The starting design is a 124-residue nanobody that sits against an SgcJ/EcaC family oxidoreductase from Streptomyces antibioticus, possibly just one domain of that protein. All structures and binding effects here come from computation, not measurement.

Target sequence: MNIDTADIKAIEAIVATAERTQRAKDAEGFLALFHPDALWTTAHGKVLIGFDAIAEFTRTVLPAANWDGDVTYEAIHIEFLRPDVAAVKIRQIYHATEGDSEGSPLYVMTKQADGTWLLHAGQNTEVRV

Starting nanobody: QVKLEESGGGLVQAGGSLRLSCAASERTATRYDMAWFRQAPGAEREFVAVIMSFAYPKYYADSVKGRFTISRDNAKVTVYLQMNNLKREDTAVYFCAVLFGGFVWLELEGSLYWGQGTQVTVSS

Co-folded model of the target and the binder:
């Protein structure tokens, strides 16, 4: 399988945009990353099927969040399952006054006919210490 | 079973402040979202504030935004509600809750433990 460097950079840019939009509480910027048929599960197990459910949840909770911590997202591994399908392991580190939190999501991204990549599935898991 | 004990209620003049505390009996409570609700006489219990167990984002009812602050101290297994600029409409019994099913904006999951509540009375 030939791996296109432009695709790796596009996938990394999606992760960076997810970090930036979450930090900024930018619901529309975050939602722009999603495939219309996306499947999403949050770190605490909320299951969201399709864009409408993801959008309703995100628009409700993200702008309303009073959160003053620091967050980083890191794409720690990118695996191309097909030339147009990638599985991406992410490390999320949240620092807050109350303590640190770590998420270990799996993102599945798909390349569209126009060459753009979208978030097609996400399953987060809280790392417990 | 987790037991929740609220304290810090009382009588306060409008414009005044109170700090409510909720101590949990089991350290496992630190793994869950924790919330404050309130119930005025003759009214339904209503959401006030929640602090999430992951990354600790906080959410507030519109009626209290900018005046109330929720926080938690996991070492003491305690959640707090700092209430500033109190108004007569804030008069209620305030309840602490542990949310085992997680928080879905304005929705309380059925698997929860309530405290007994603490009375807050705001006089003019």
């Amino acid at each position: 399988m030939n791996i296109d460097t432009a695709d790796i950079k596009a996938i990394e840019a999606i992760v960076a945009t997810a970090e930036r939009t979450q930090r900024a509480k930018d619901a529309e910027g975050f939602l722009a990353l999603f495939h219309p048929d996306a499947l999403w599960t949050t770190a605490h197990g909320k299951v969201l099927i399709g864009f409408d459910a993801i959008a309703e949840f995100t628009r409700t909770v993200l702008p309303a969040a009073n959160w003053d911590g620091d967050v980083t997202y890191e794409a720690i591994h990118i695996e191309f399952l097909r030339p147009d399908v990638a599985a991406v392991k992410i490390r999320q580190i949240y620092h807050a006054t109350e303590g640190d939190s770590e998420g270990s999501p799996l993102y599945v991204m798909t390349k569209q006919a126009d060459g753009t990549w979208l978030l097609h599935a996400g399953q987060n898991t809280e790392v417990r210490v | 079973q987790v037991k929740l004990e609220e304290s810090g209620g009382g009588l306060v003049q409008a414009g005044g402040s109170l700090r409510l505390s909720c101590a949990a009996s089991e350290r496992t409570a630190t793994r869950y979202d924790m919330a404050w609700f309130r119930q005025a006489p003759g009214a339904e219990r209503e959401f006030v504030a929640v602090i999430m167990s992951f990354a600790y984002p906080k959410y507030y009812a519109d009626s209290v935004k900018g005046r109330f602050t929720i926080s938690r101290d996991n070492a003491k297994v305690t959640v707090y509600l700092q209430m500033n600029n109190l108004k007569r409409e804030d008069t209620a019994v305030y309840f602490c809750a542990v949310l085992f099913g997680g928080f879905v904006w304005l929705e309380l999951e059925g698997s929860l433990y309530w405290g007994q509540g603490t009375q807050v009375t705001v006089s003019s």

Numbering runs sequentially along each chain, not by an antibody scheme. The binder's CDR2 loop makes most of the contact, with residues 54 to 59 lying across the target's strands and its loop from A64 to W67. From CDR3, V104 and W105 touch the target's K46 and T60, respectively.

## Variant 1: Y56W+P57Y+Y59A+G102S

The Y56W+P57Y+Y59A+G102S variant's predicted binding underperforms the running best, still the starting design. Binder Y56 lay against the target's A96, E98 and G99, P57 against W67, and Y59 against V61, A64 and A65, while G102 had no stable contact. The variant has no reliable pose, so added bulk at 56 and 57 and the missing ring at 59 are only suspects.

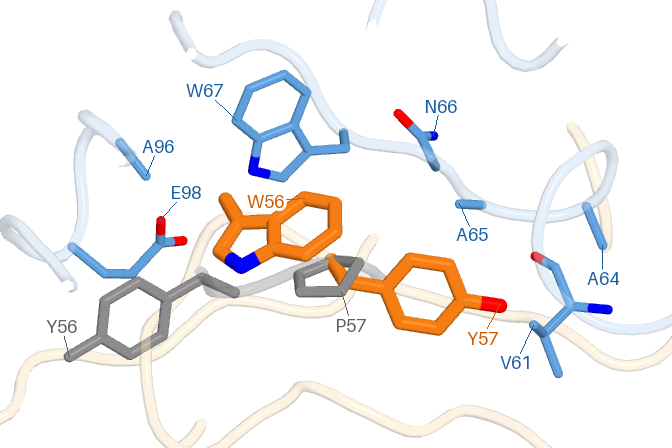
Y56W and P57Y near target W67, A96 and E98, overlaid on the earlier pose, with old side chains gray, new ones orange and target residues blue. Dashes in these pictures mark polar contacts in a single prediction; the text goes by what most predictions agree on, which may be fewer bonds.

## Variant 2: I51E+A55V

The sequence containing I51E+A55V is predicted to bind the target more loosely. Binder I51 touched the target's E98, so a glutamate here could bring like charges together. Binder A55 sat against target Y94, where a branched valine may not fit. The new pose is too uncertain to test either idea.

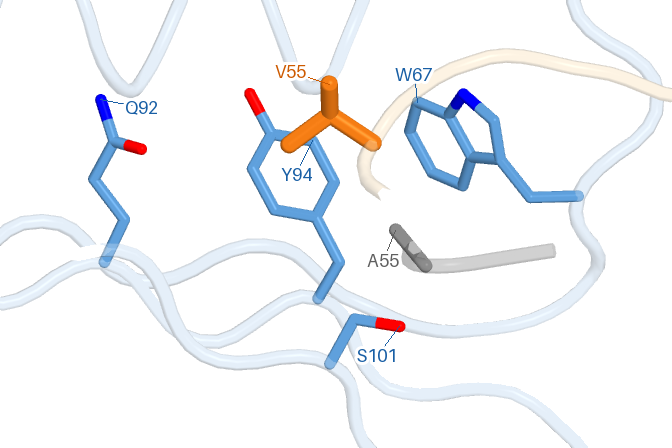
A55V with target W67, Q92, Y94 and S101.

## Variant 3: I51F+V104L

For I51F+V104L, the computed call is worse. Both mutations enlarge a hydrophobic side chain beside a charged target residue, E98 for position 51 and K46 for 104. Neither partner is an obvious home for extra hydrophobic bulk, though no dependable pose shows what happens.

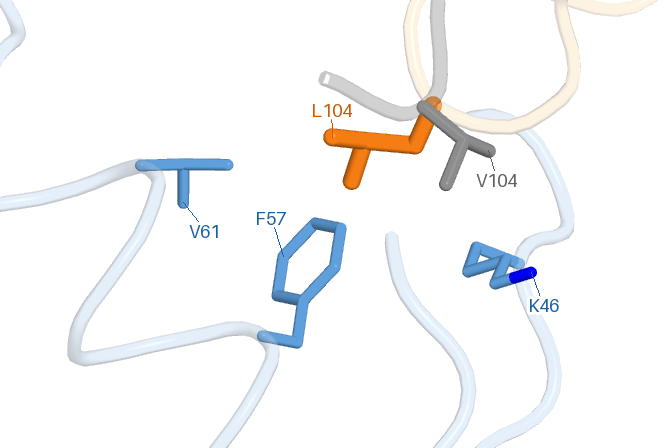
V104L overlaid on the earlier pose, near target K46, F57 and V61.

## Variant 4: Y56G+G110E

If Y56G+G110E is made, binding is predicted to be poorer. Glycine removes the ring that covered the target's A96, E98 and G99 and makes the loop more flexible. Binder G110 had no lasting contact, making position 56 the likelier cause, but the variant cannot be placed with confidence.

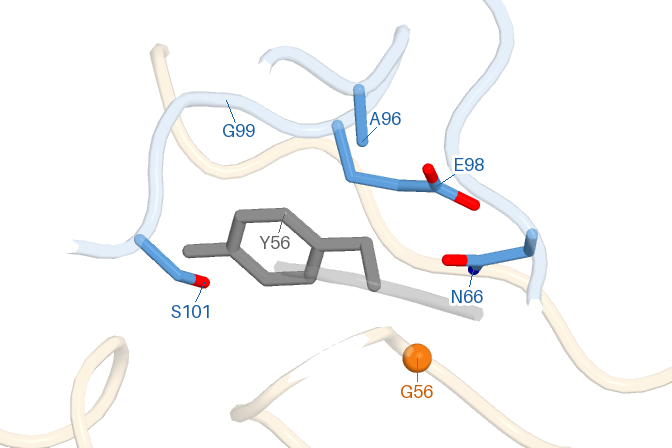
Y56G with target N66, A96, E98, G99 and S101.

## Variant 5: A55T+Y59F

Honestly, the A55T+Y59F mutant looks like a step backward in the prediction. Threonine adds a branch where the binder's A55 backbone hydrogen-bonded to target S101. Phenylalanine lacks the hydroxyl that binder Y59 offered to the backbone of target V61. Either could matter, and the pose is unresolved.

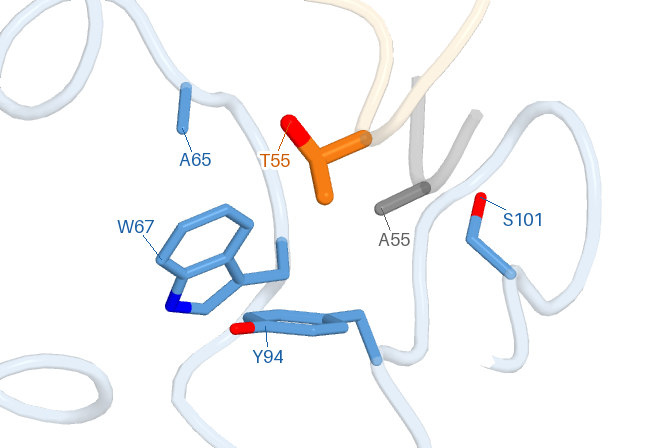
A55T with target A65, W67, Y94 and S101.

## Variant 6: A55N+K58N

The A55N+K58N variant's modelled binding falls short of the running best. Binder K58 formed a salt bridge with target E98 and paired its backbone with that of N66. Asparagine could keep the pairing but has no charge, and at 55 it puts a larger polar group beside target Y94. No trustworthy pose emerges.

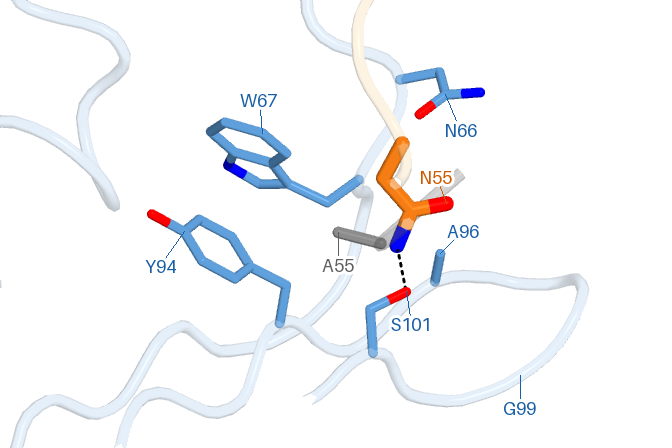
A55N with target W67, Y94, S101 and their neighbors.

## Variant 7: F54Y+A55V+Y56L+Y59I

The sequence containing F54Y+A55V+Y56L+Y59I is expected to hold the target less tightly. Binder F54 nestled among the target's A43, Y94, S101, E102, G103 and E126, and now has a hydroxyl to accommodate. Position 55 grows too, and 56 and 59 lose their rings. With the pose uncertain, no single mutation can be blamed.

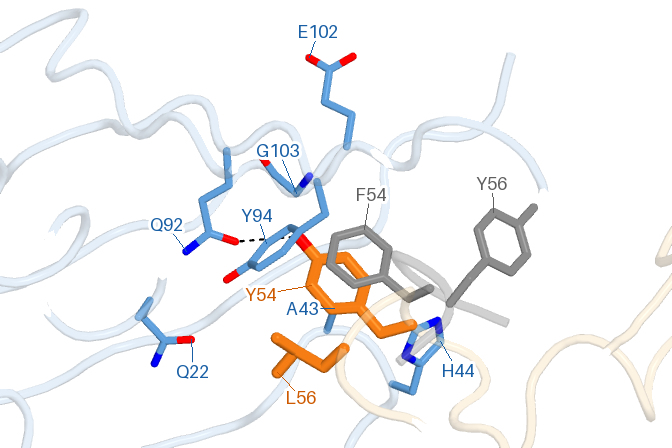
F54Y and Y56L, shown with target A43, H44, Y94, E102 and G103.

## Variant 8: I51V+Y56M

For I51V+Y56M, the predicted call is worse. Valine shortens the binder's reach toward target E98, and methionine puts a flexible chain where a flat ring covered A96, E98 and G99. The pose is again unclear, but every replacement for Y56 has appeared in a lower-ranked variant, always alongside other mutations.

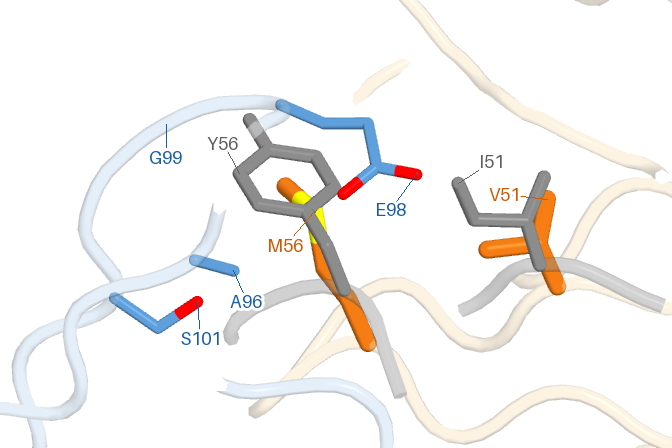
Y56M and I51V with target A96, E98, G99 and S101.

## Variant 9: F54P

If F54P is made, binding is likely to be poorer, according to the prediction. This lone mutation removes the ring lodged between the target's A43, Y94 and the S101–G103 strand, and leaves no convincing pose. Proline probably cannot fill that space, and may also distort CDR2.

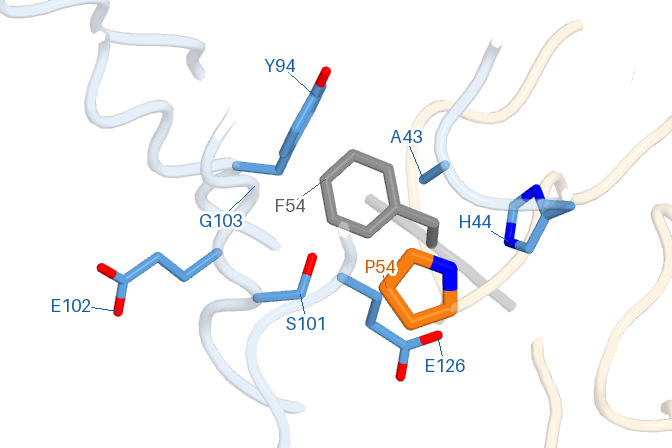
F54P among target A43, H44, Y94, S101, E102, G103 and E126.

## Variant 10: P57I

Honestly, the P57I mutant looks like a predicted improvement. Proline touched only target W67, whereas isoleucine also reaches A65. Next door, binder K58 gains another backbone hydrogen bond to target N66, though binder F54 loses touch with S101 and R72 with E98. Broader hydrophobic packing and a less constrained backbone plausibly suit this target loop. P57I joins the running best.

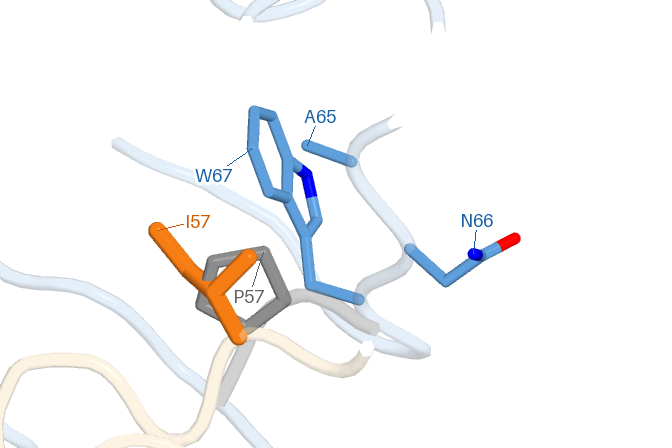
P57I with target A65, N66 and W67.

## Variant 11: S53R

The S53R variant's computed binding trails the running best. Serine only grazed target E126. Arginine could in principle pair with that acid, but here the variant has no reliable pose, and the contacts do not explain the drop.

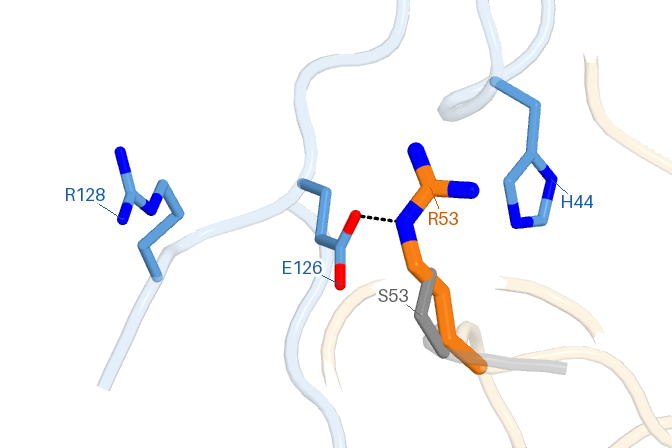
S53R with target H44, E126 and R128.

## Variant 12: F103Y+G110E

The sequence containing F103Y+G110E is predicted to bind more tightly. Binder F103 had no stable contact, but the tyrosine settles against the target's H44, F57 and V61, a partly polar, partly hydrophobic patch that should suit it. Binder F54 regains target S101, while I51 leaves E98. Binder position 110 stays off the target, so the tyrosine is the likelier contributor, though it is not tested alone. Both mutations carry forward.

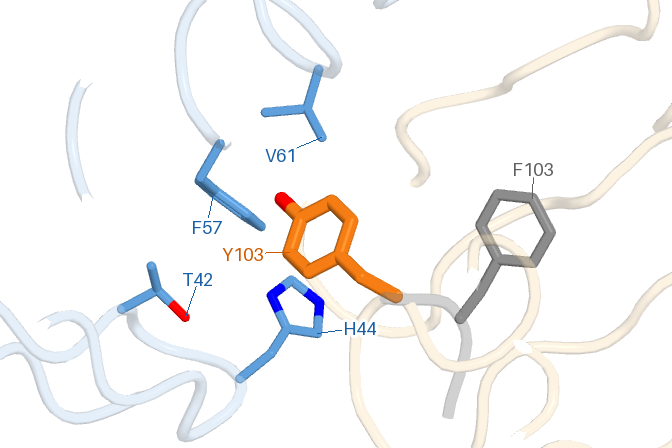
F103Y with target T42, H44, F57 and V61.

## Variant 13: F54D+L106A

For F54D+L106A, the computed call is far worse. Aspartate replaces the binder's central ring with a negative charge near the target's E102 and E126, which could mean both lost packing and repulsion. Alanine trims binder L106, which rested on target T60. The variant finds no credible pose.

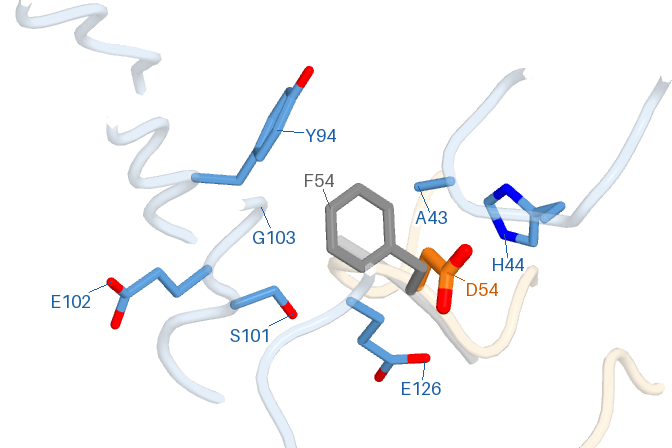
F54D overlaid on the earlier pose, among target residues including Y94, E102 and E126.

## Variant 14: L106A

If only L106A is made, binding is still predicted to be poorer. Leucine reached T60 on the target's helix, and alanine makes no lasting contact, so that packing appears useful. The drop is smaller than with F54D+L106A, suggesting that F54D carries a cost of its own.

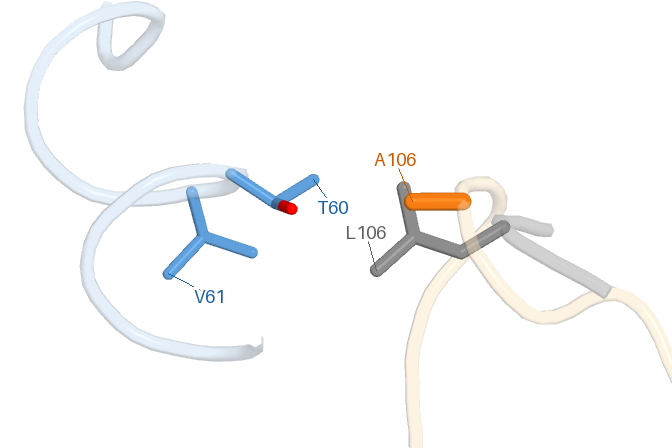
L106A with target T60 and V61.

## Variant 15: S53R+V104S+E107D+L108N

Honestly, the S53R+V104S+E107D+L108N mutant looks like a step forward in the prediction. Binder S53 had only brushed target S101, and the arginine now forms a salt bridge with E126. Binder D107 forms one with target K46, where E107 had no stable contact. Positions 104 and 108 are off the target before and after. Binder A55 gains a backbone hydrogen bond to target W67, and K58 loses its extra one to N66.

The charge pairs plausibly help, but S53R alone ranked worse on an earlier design, so its value may depend on the surrounding CDR3 changes. All four mutations are kept.

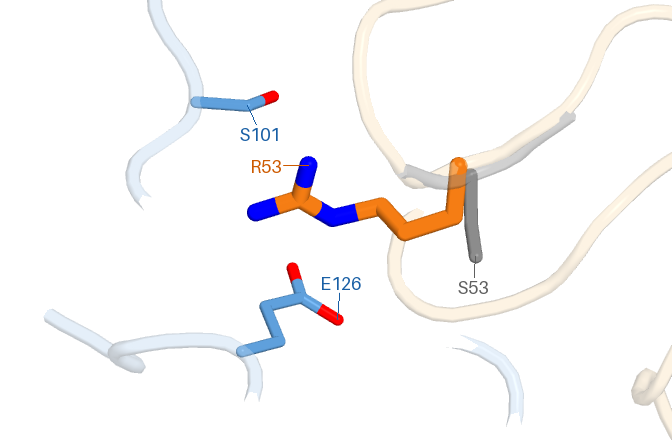
S53R with target S101 and E126.

## The final design

The best design overall is variant 15, carrying S53R+P57I+F103Y+V104S+E107D+L108N+G110E. It is predicted to bind far better than the start, with a confidently modelled interface.

Final nanobody: QVKLEESGGGLVQAGGSLRLSCAASERTATRYDMAWFRQAPGAEREFVAVIMRFAYIKYYADSVKGRFTISRDNAKVTVYLQMNNLKREDTAVYFCAVLFGGYSWLDNEESLYWGQGTQVTVSS

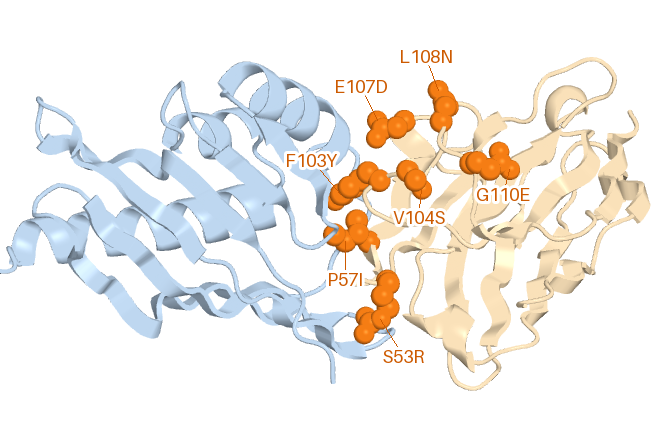
The whole final complex, with the target pale blue, the binder pale orange and side chains that differ from the start as orange spheres.

## What this target wants

The predictions favor a binder built around CDR2: phenylalanine at 54 against the target's A43, H44 and Y94, and isoleucine at 57 against A65 and W67. They also favor keeping a small alanine at 55, tyrosines at 56 and 59, and K58 paired with target E98, though these were only changed in combinations.

In CDR3, the favored side chains are tyrosine at 103 against the target's H44, F57 and V61, and leucine at 106 on T60. The binder's R53 and D107 complement target E126 and K46, but are supported only as part of a group.

The clearest things to avoid are proline or aspartate at binder position 54 and trimming L106 to alanine. More tentatively, the predictions discourage enlarging A55, replacing I51 or removing the tyrosine rings from CDR2.